Q: The target is hemolymph lipopolysaccharide-binding protein from Dufourea novaeangliae: MKPGIGAYKYHNRKRVWNAARKSCLDEGGQLAVLNTEQEEKFLKEWIQKENLDRIWLGIHDLFEEGEWVTLTGESLDVAGFERWSTVWPNQPDNYGGRQNCGVLIKEGGLDDVECDATISYICEITLC

The starting design is an 89-residue minibinder: SFEEKLKKARERREELIKEIAKAVKEAAKKSGEYLEYFERELRKAKRINKMFEDFFKEELGMSDEAVEDDLQVPDFLLEELEKEINRLN

Co-folded model of the target and the binder:
């Protein structure tokens, strides 16, 4: 656990986005939400160490396409980290029209994917 | 065929998803005088979601687990609509 970042628990099990969200809630946490560049770097290095391509994050645009929010209801720009991946130009591109859930990729930054993809995840748990 | 029926049902499910998402956005902007309207919208959407569940299980023979995964997005949106309705009370 690092000061100012909270506690994290990695789940090697792959789940669709909402099942991952529920899994985190069941253990008293939430899907990770990036609030700083330091948090992004920490989790990016973690998924690289685990040889993962990506993990679910607690962000989506399911209420309105193109309007990304966190699971706590904040717009993405208010959350503190909003850098979309440059691996492909013009991200988020909503390829196929159904990419409404967000991930952190091993190259760094955010990407949009279909909410029904099965992806590993990390839960963020706030310790007192 | 199974594949054609599944595709068509999923396209109709996308319509439900859009309607619930719209209701969540509208409820977030409204006062409590609209409570009964959104409670009716929630009940209607739950009924339609159940119809998809039954169709996937009974007509397409999908396993309980596969159906559950296929309905995760509408389930999430219904949960969010219920939260907004509770805020209006």
């Amino acid at each position: 656990m690092k000061p100012g970042i909270g506690a994290y628990k990695y789940h090697n099990r792959k789940r669709v986005w909402n099942a991952a969200r529920k899994s985190c809630l069941d253990e008293g946490g939430q899907l990770a939400v990036l609030n700083t560049e330091q948090e992004e770097k920490f989790l990016k290095e973690w998924i690289q160490k685990e040889n993962l391509d990506r993990i679910w994050l607690g962000i989506h645009d399911l209420f309105e396409e193109g309007e990304w929010v966190t699971l706590t209801g904040e717009s993405l720009d208010v959350a503190g980290f909003e850098r979309w991946s440059t691996v492909w130009p013009n991200q988020p591109d909503n390829y196929g029209g159904r990419q409404n859930c967000g991930v952190l990729i091993k190259e760094g930054g955010l990407d949009d994917v279909e909410c029904d993809a099965t992806i590993s995840y990390i839960c963020e748990i706030t310790l007192c | 065929s199974f594949e054609e029926k599944l595709k068509k049902a999923r396209e109709r499910r996308e319509e439900l998803i859009k309607e619930i998402a719209k209701a969540v956005k509208e409820a977030a902007k409204k006062s409590g005088e609209y409570l009964e309207y959104f409670e009716r919208e929630l009940r209607k959407a739950k009924r339609i979601n159940k119809m998809f569940e039954d169709f996937f299980k009974e007509e397409l023979g999908m396993s309980d687990e596969a159906v559950e995964d296929d309905l995760q997005v509408p389930d999430f949106l219904l949960e969010e609509l219920e939260k907004e309705i509770n805020r209006l009370n």

A: All structures and binding effects discussed here are computed predictions rather than measurements.

Q: What do E14R, Q72K, E79H and E80R do to the starting binder?

A: They are predicted to destabilize the complex greatly. In the parent, the best design so far, Gln72 hydrogen-bonds to target Asn18 and Lys22, and Glu79 forms a salt bridge with target Arg21. The candidate cannot be placed reliably, so its contacts are unknown, but added positive charge may suit this basic patch poorly.

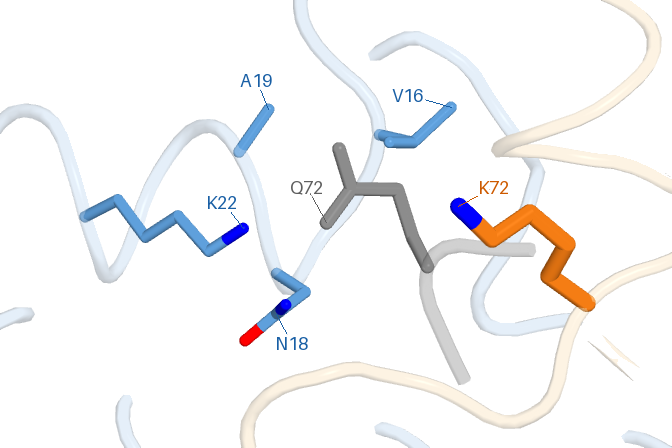
Q72K overlaid on the parent's pose, with the old side chain gray, the new one orange and target Val16, Asn18, Ala19 and Lys22 blue. Only one of the repeated predictions is pictured each time, with dashes for its possible hydrogen bonds; some don't hold up in repeat predictions, and the text doesn't count them.

Q: What about V24M, K25Y, F76M and L77K?

A: Strong destabilization is predicted, with no dependable pose. All four original residues touch target Phe63, and binder Phe76 also lies against target Trp17, Asn18, Arg21, His60, Leu62 and Leu71. Removing that ring and putting a charge next door plausibly disrupts a largely hydrophobic cluster.

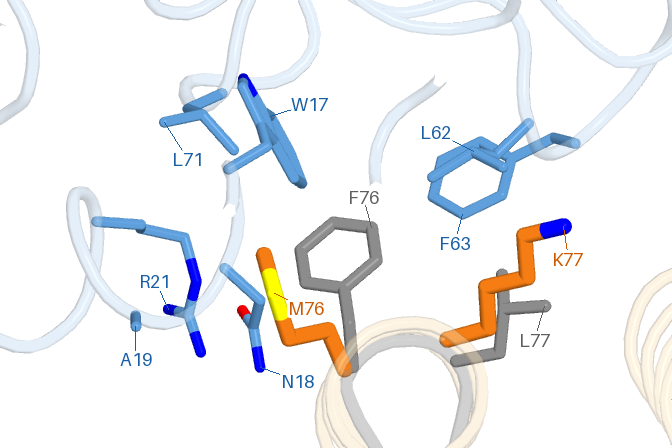
F76M and L77K overlaid on the parent's pose, near target Trp17, Leu62 and Phe63.

Q: And D69N alone, in helix 3?

A: It is predicted to destabilize the complex sharply, leaving the binder's placement uncertain. Binder Asp69 only grazes target Val16, so the contacts do not explain why neutralizing it costs so much.

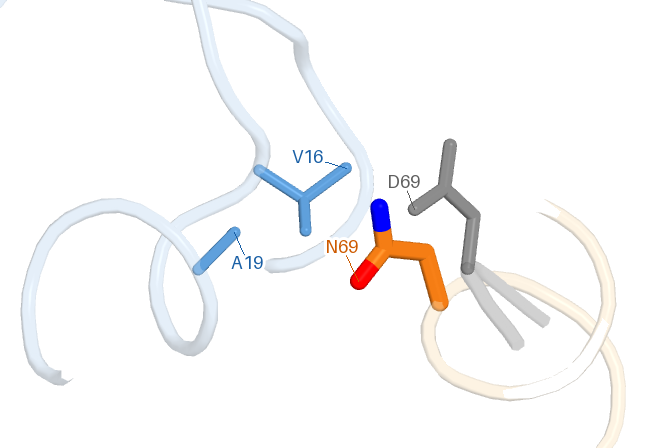
D69N beside target Val16 and Ala19.

Q: How does E79Q fare?

A: This change is also predicted to be highly destabilizing, and no reliable pose emerges. Glutamine is about the size of binder Glu79 but lacks the charge that pairs with target Arg21, which suggests that the charge matters.

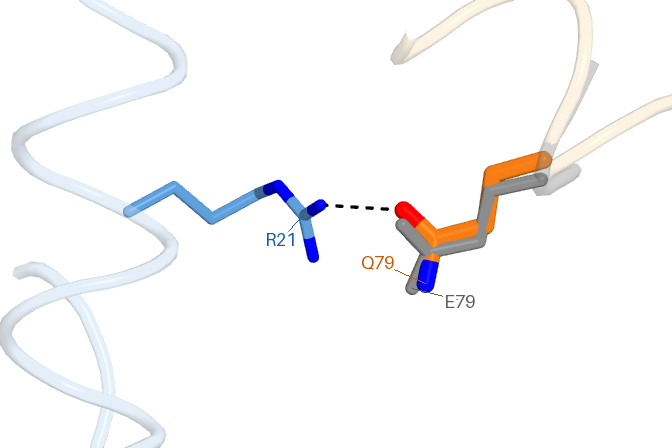
E79Q beside target Arg21.

Q: Suppose E79Q comes with V24I, D69K and F76I?

A: The predicted complex is again far less stable, with no trustworthy placement. Besides losing the acid facing target Arg21, the binder trades the broad Phe76 ring for a branched side chain that may cover less of the surface around target Trp17 and Leu62.

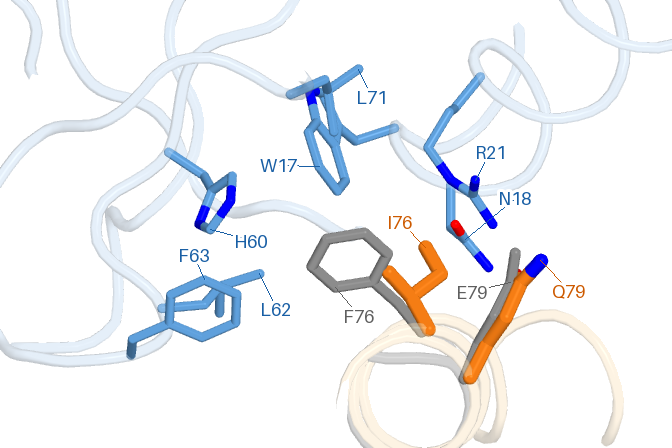
F76I and E79Q overlaid on the parent's pose, near target Trp17, Arg21 and Phe63.

Q: What happens with E14P, F76V, E79S and E80R?

A: They are predicted to destabilize the complex severely, and the new contacts cannot be assigned. Valine is much smaller than binder Phe76, serine cannot replace the salt bridge to target Arg21, and proline may distort helix 1. Any of these could contribute.

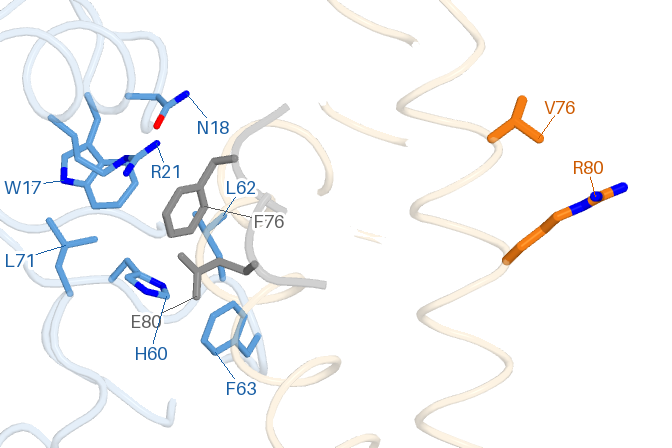
F76V and E80R overlaid on the parent's pose, near target Trp17, Arg21 and Phe63.

Q: And F76N, L77I, E79Y and E80L, all in helix 3?

A: A large destabilization is predicted, without a credible pose. Binder Leu77 and Glu80 originally rest against target Phe63. Nonpolar replacements there apparently cannot make up for a small polar residue at 76 and a missing acid at 79.

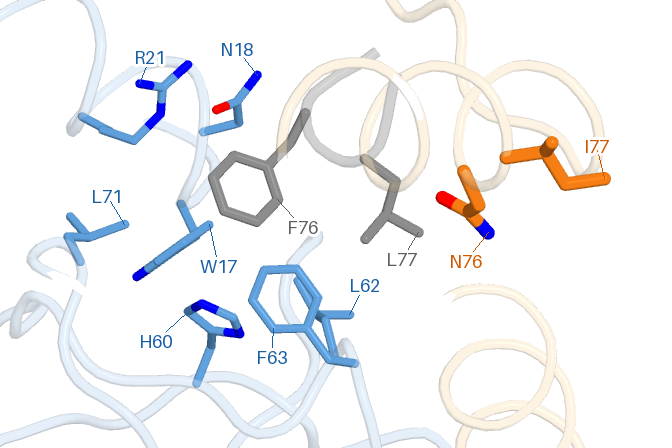
F76N and L77I overlaid on the parent's pose, near target Leu62, Phe63 and Leu71.

Q: What do E14K, Q72E, F76Y and L88Y give?

A: They are predicted to destabilize the complex greatly, leaving the pose unresolved. Tyrosine keeps the ring of binder Phe76, but its hydroxyl may not fit. Glutamate lacks the side-chain hydrogen-bond donor that binder Gln72 presents near target Asn18. Neither effect is isolated.

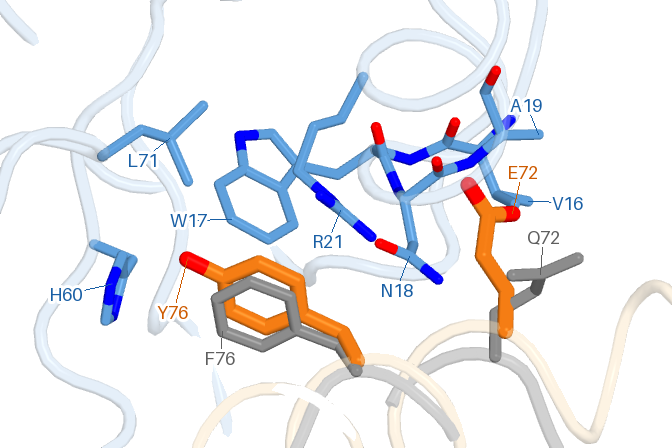
F76Y and Q72E overlaid on the parent's pose, near target Val16, Trp17 and Asn18.

Q: How about E14L, K25V, L77V and E79R?

A: This candidate is predicted to be much less stable in complex and has no reliable placement. Valine cannot form the salt bridge that binder Lys25 makes with target Glu64, and in the parent's pose Arg79 would face a like charge, target Arg21. The starting design remains the parent.

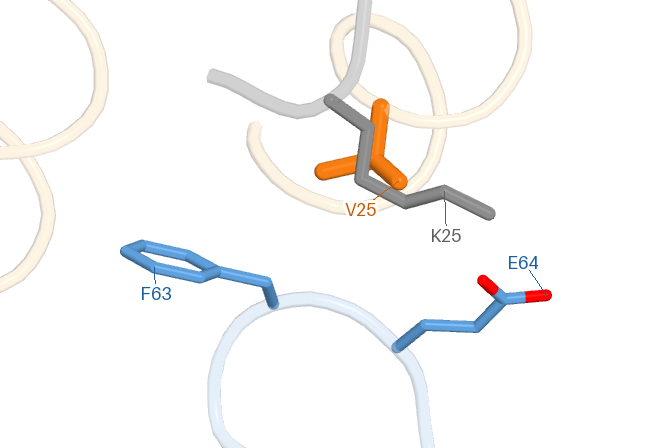
K25V beside target Phe63 and Glu64.

Q: What does E79D do?

A: It is predicted to stabilize the complex and is carried forward. The shorter acid keeps the salt bridge to target Arg21, while binder Glu68 gains one to target Lys22. Binder Gln72 trades its hydrogen bonds with target Asn18 and Lys22 for bonds to the backbone of target Asn18 and Cys115. Aspartate may let helix 3 settle a little differently.

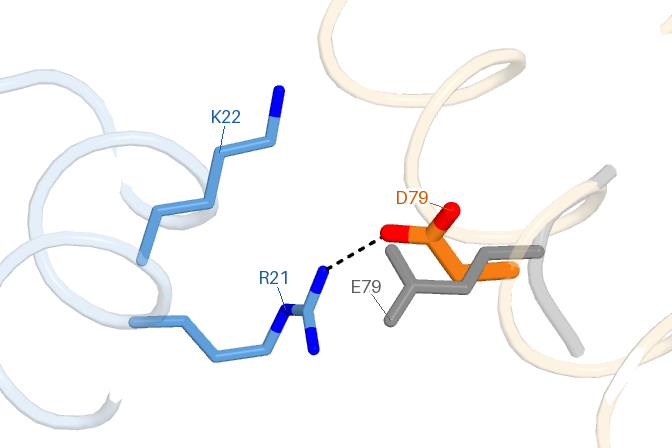
E79D beside target Arg21 and Lys22.

Q: And N49R, D69N, Q72N and I85V on that parent?

A: Together they are predicted to stabilize the complex, so all four enter the new parent. Binder Asn72 keeps its backbone hydrogen bonding with target Asn18, loses contact with target Cys115 and gains a hydrogen bond to target Asp116. Binder Asn69 lies against target Val16 as the aspartate does in the parent, while positions 49 and 85 have no steady contact before or after.

The shorter amide at 72 is a plausible contributor, but no change is isolated. D69N, very damaging alone in the starting design, is accommodated here, so its effect seems to depend on context.

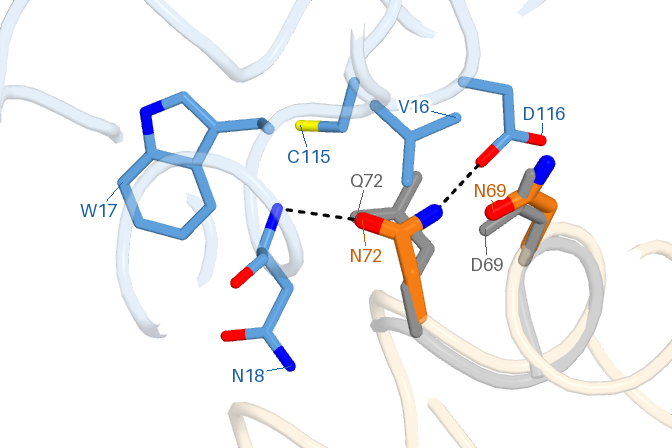
Q72N and D69N near target Val16, Asn18, Cys115 and Asp116.

Q: What follows from R13Y, D75Y, F76L and L77I?

A: They are predicted to destabilize the complex heavily, and the binder cannot be positioned with confidence. The parent's Arg13 forms a salt bridge with target Asp116, which tyrosine cannot reproduce. Leucine keeps position 76 hydrophobic but may be a poor substitute for a flat ring.

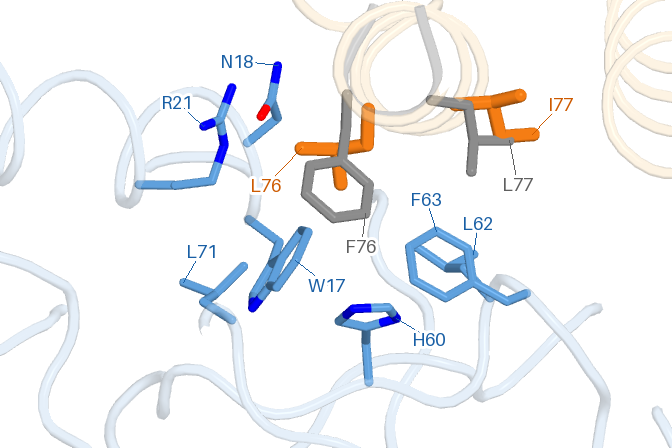
F76L and L77I overlaid on the parent's pose, near target Trp17, Leu62 and Phe63.

Q: How do R13L, A21I, V24L and A66D fare?

A: Strong destabilization is predicted, and the pose shifts. Binder Ile21 still meets target Phe63, but Leu24 loses that contact, and position 66 stays out of the interface. The salt bridges from binder positions 13 and 25 to target Asp116 and Glu64 disappear. Extra bulk at 21 and 24 may push helix 1 out of place.

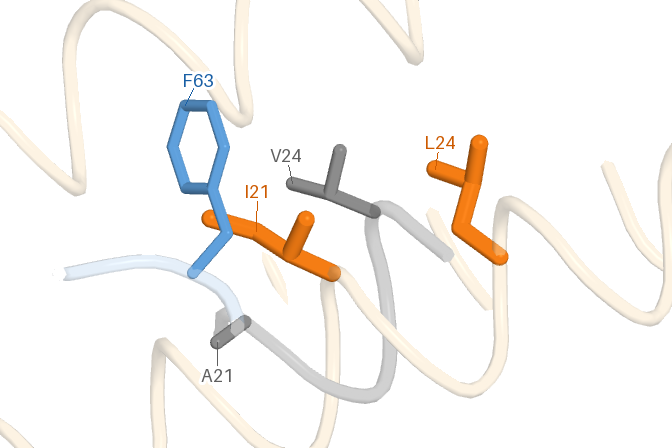
A21I and V24L beside target Phe63, with the parent overlaid on the new pose.

Q: What about E14L, E68K, L77I and D79E?

A: These are predicted to destabilize the complex by a wide margin. Reversing the charge at binder position 68 removes its salt bridge to target Lys22, and Leu14 loses a glancing contact with target Arg98. Binder Ile77 still touches target Phe63, and Glu79 pairs with target Arg21 and Lys22. The charge reversal is a reasonable suspect, though unproven.

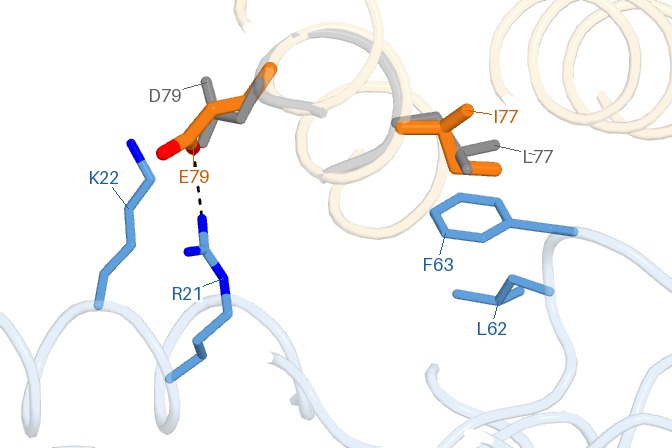
D79E and L77I near target Arg21, Lys22, Leu62 and Phe63.

Q: And D79E by itself?

A: Predicted stability is about the same, and the parent keeps Asp79. Either acid pairs with target Arg21. Binder Lys25 loses contact with target Phe63, while binder Lys83 no longer sits close to the like-charged Arg21, effects that may offset each other. Aspartate's earlier advantage thus appears to depend on context, and the previous candidate's loss probably involves its other changes.

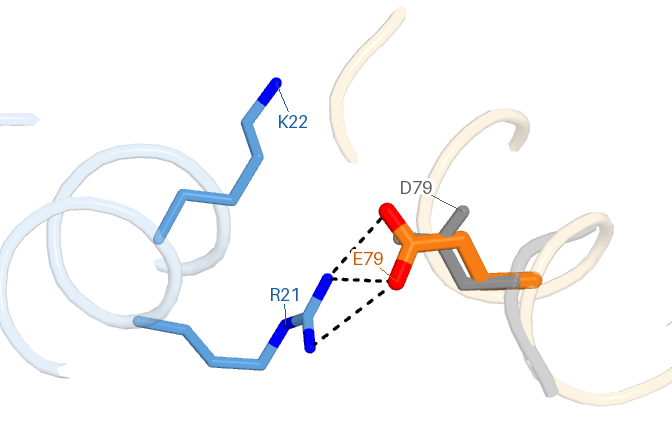
D79E beside target Arg21 and Lys22.

Q: What does P74V do in helix 3?

A: It is predicted to leave stability essentially unchanged and is not adopted. Neither residue makes a lasting contact with the target. Replacing a proline can help a helix, but no benefit shows here.

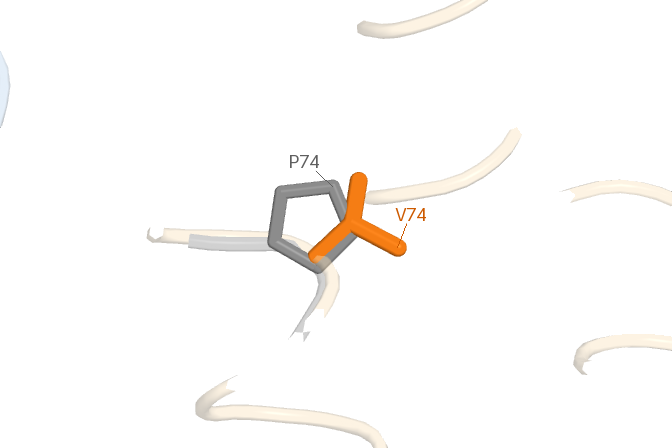
P74V, with no target residue near enough to draw.

Q: How about K25Y, E68D, L77I and E80Y?

A: The set is predicted to destabilize the complex greatly. Binder Tyr25 still lies against target Phe63 and Glu64 but forms no salt bridge, and Asp68 loses target Lys22, perhaps for lack of reach. Binder Tyr80 keeps contact with target Phe63, which Ile77 only brushes. Added aromatic surface does not seem to compensate for the lost charge pairs.

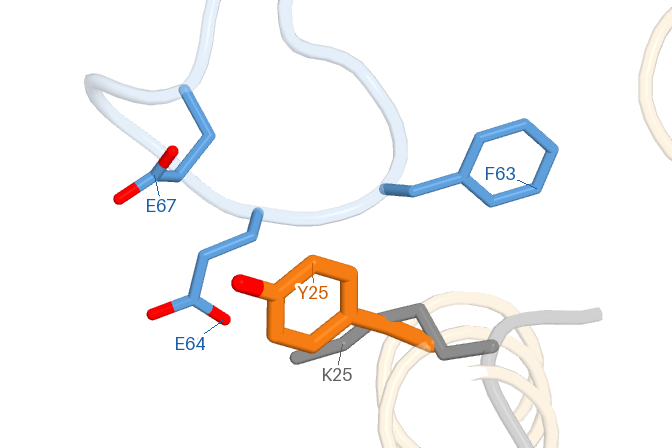
K25Y beside target Phe63, Glu64 and Glu67.

Q: What comes of R13M, E14Q, A21L and V73L?

A: A large destabilization is predicted, with a shifted pose. Binder Gln14 sits more firmly against target Arg98 and hydrogen-bonds to target Asn100, Leu21 reaches target Leu62 as well as Phe63, and binder Lys18 gains a salt bridge to target Glu65. Position 73 keeps its contacts with target Leu62 and Cys115.

However, the salt bridges to target Asp116 and Glu64 vanish, and binder Val24 leaves target Phe63. The new contacts are apparently worth less than those they displace.

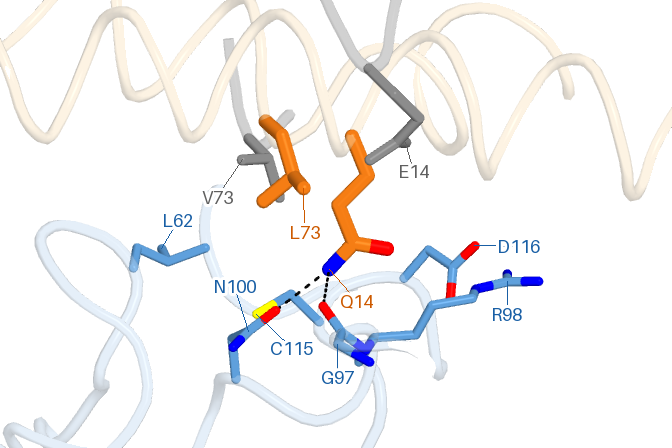
V73L and E14Q near target Leu62, Arg98, Asn100 and Cys115.

Q: And D70E?

A: It is predicted neither to stabilize nor to destabilize the complex appreciably, so the parent stays. The charge is preserved, and neither acid at this helix 3 position steadily engages the target.

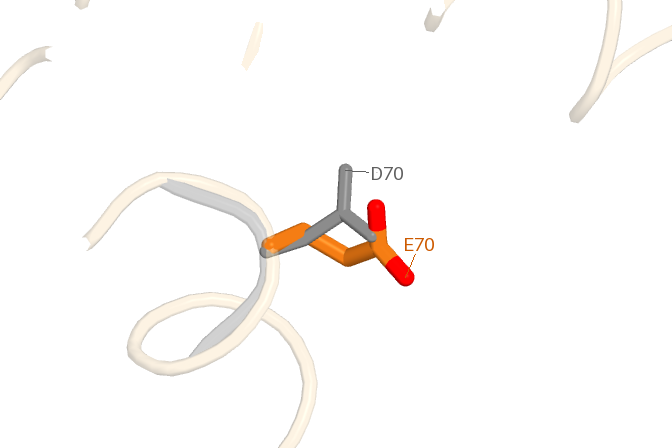
D70E, with no target residue near enough to draw.

Q: Which design is best overall?

A: The one carrying N49R, D69N, Q72N, E79D and I85V. Its complex is predicted to be far more stable than the starting one, with a confidently modelled interface: SFEEKLKKARERREELIKEIAKAVKEAAKKSGEYLEYFERELRKAKRIRKMFEDFFKEELGMSDEAVENDLNVPDFLLDELEKEVNRLN

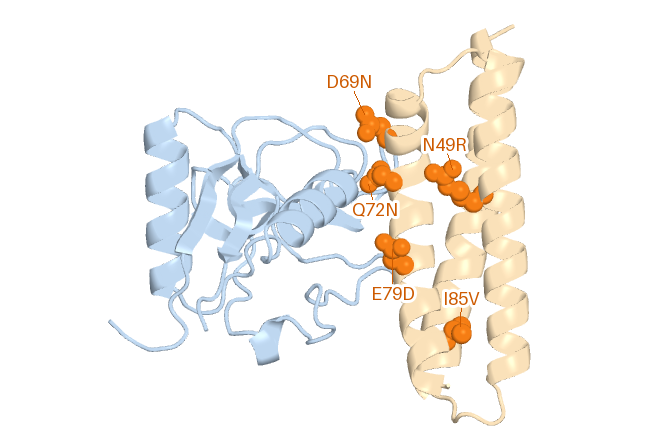
The final complex, with the target pale blue, the binder pale orange and side chains that differ from the start as orange spheres.

Q: What does this target want from a binder?

A: The predictions favor a hydrophobic center built on binder Phe76, set among target Trp17, His60, Leu62, Phe63 and Leu71. Binder Ala21, Val24, Lys25, Leu77 and Glu80 surround target Phe63, and binder Val73 meets target Leu62 and Cys115.

Around that center they favor complementary charges: an acid of either length at 79 for target Arg21, glutamate at 68 for target Lys22, lysine at 25 for target Glu64 and arginine at 13 for target Asp116. An amide at 72 supplies hydrogen bonds near target Asn18, with asparagine also reaching target Asp116.

The clearest thing to avoid is losing the negative charge at 79. The predictions also disfavor replacing Phe76 or Leu77, enlarging positions 21 and 24, and breaking the outer salt bridges, although that evidence comes only from candidates with several changes at once.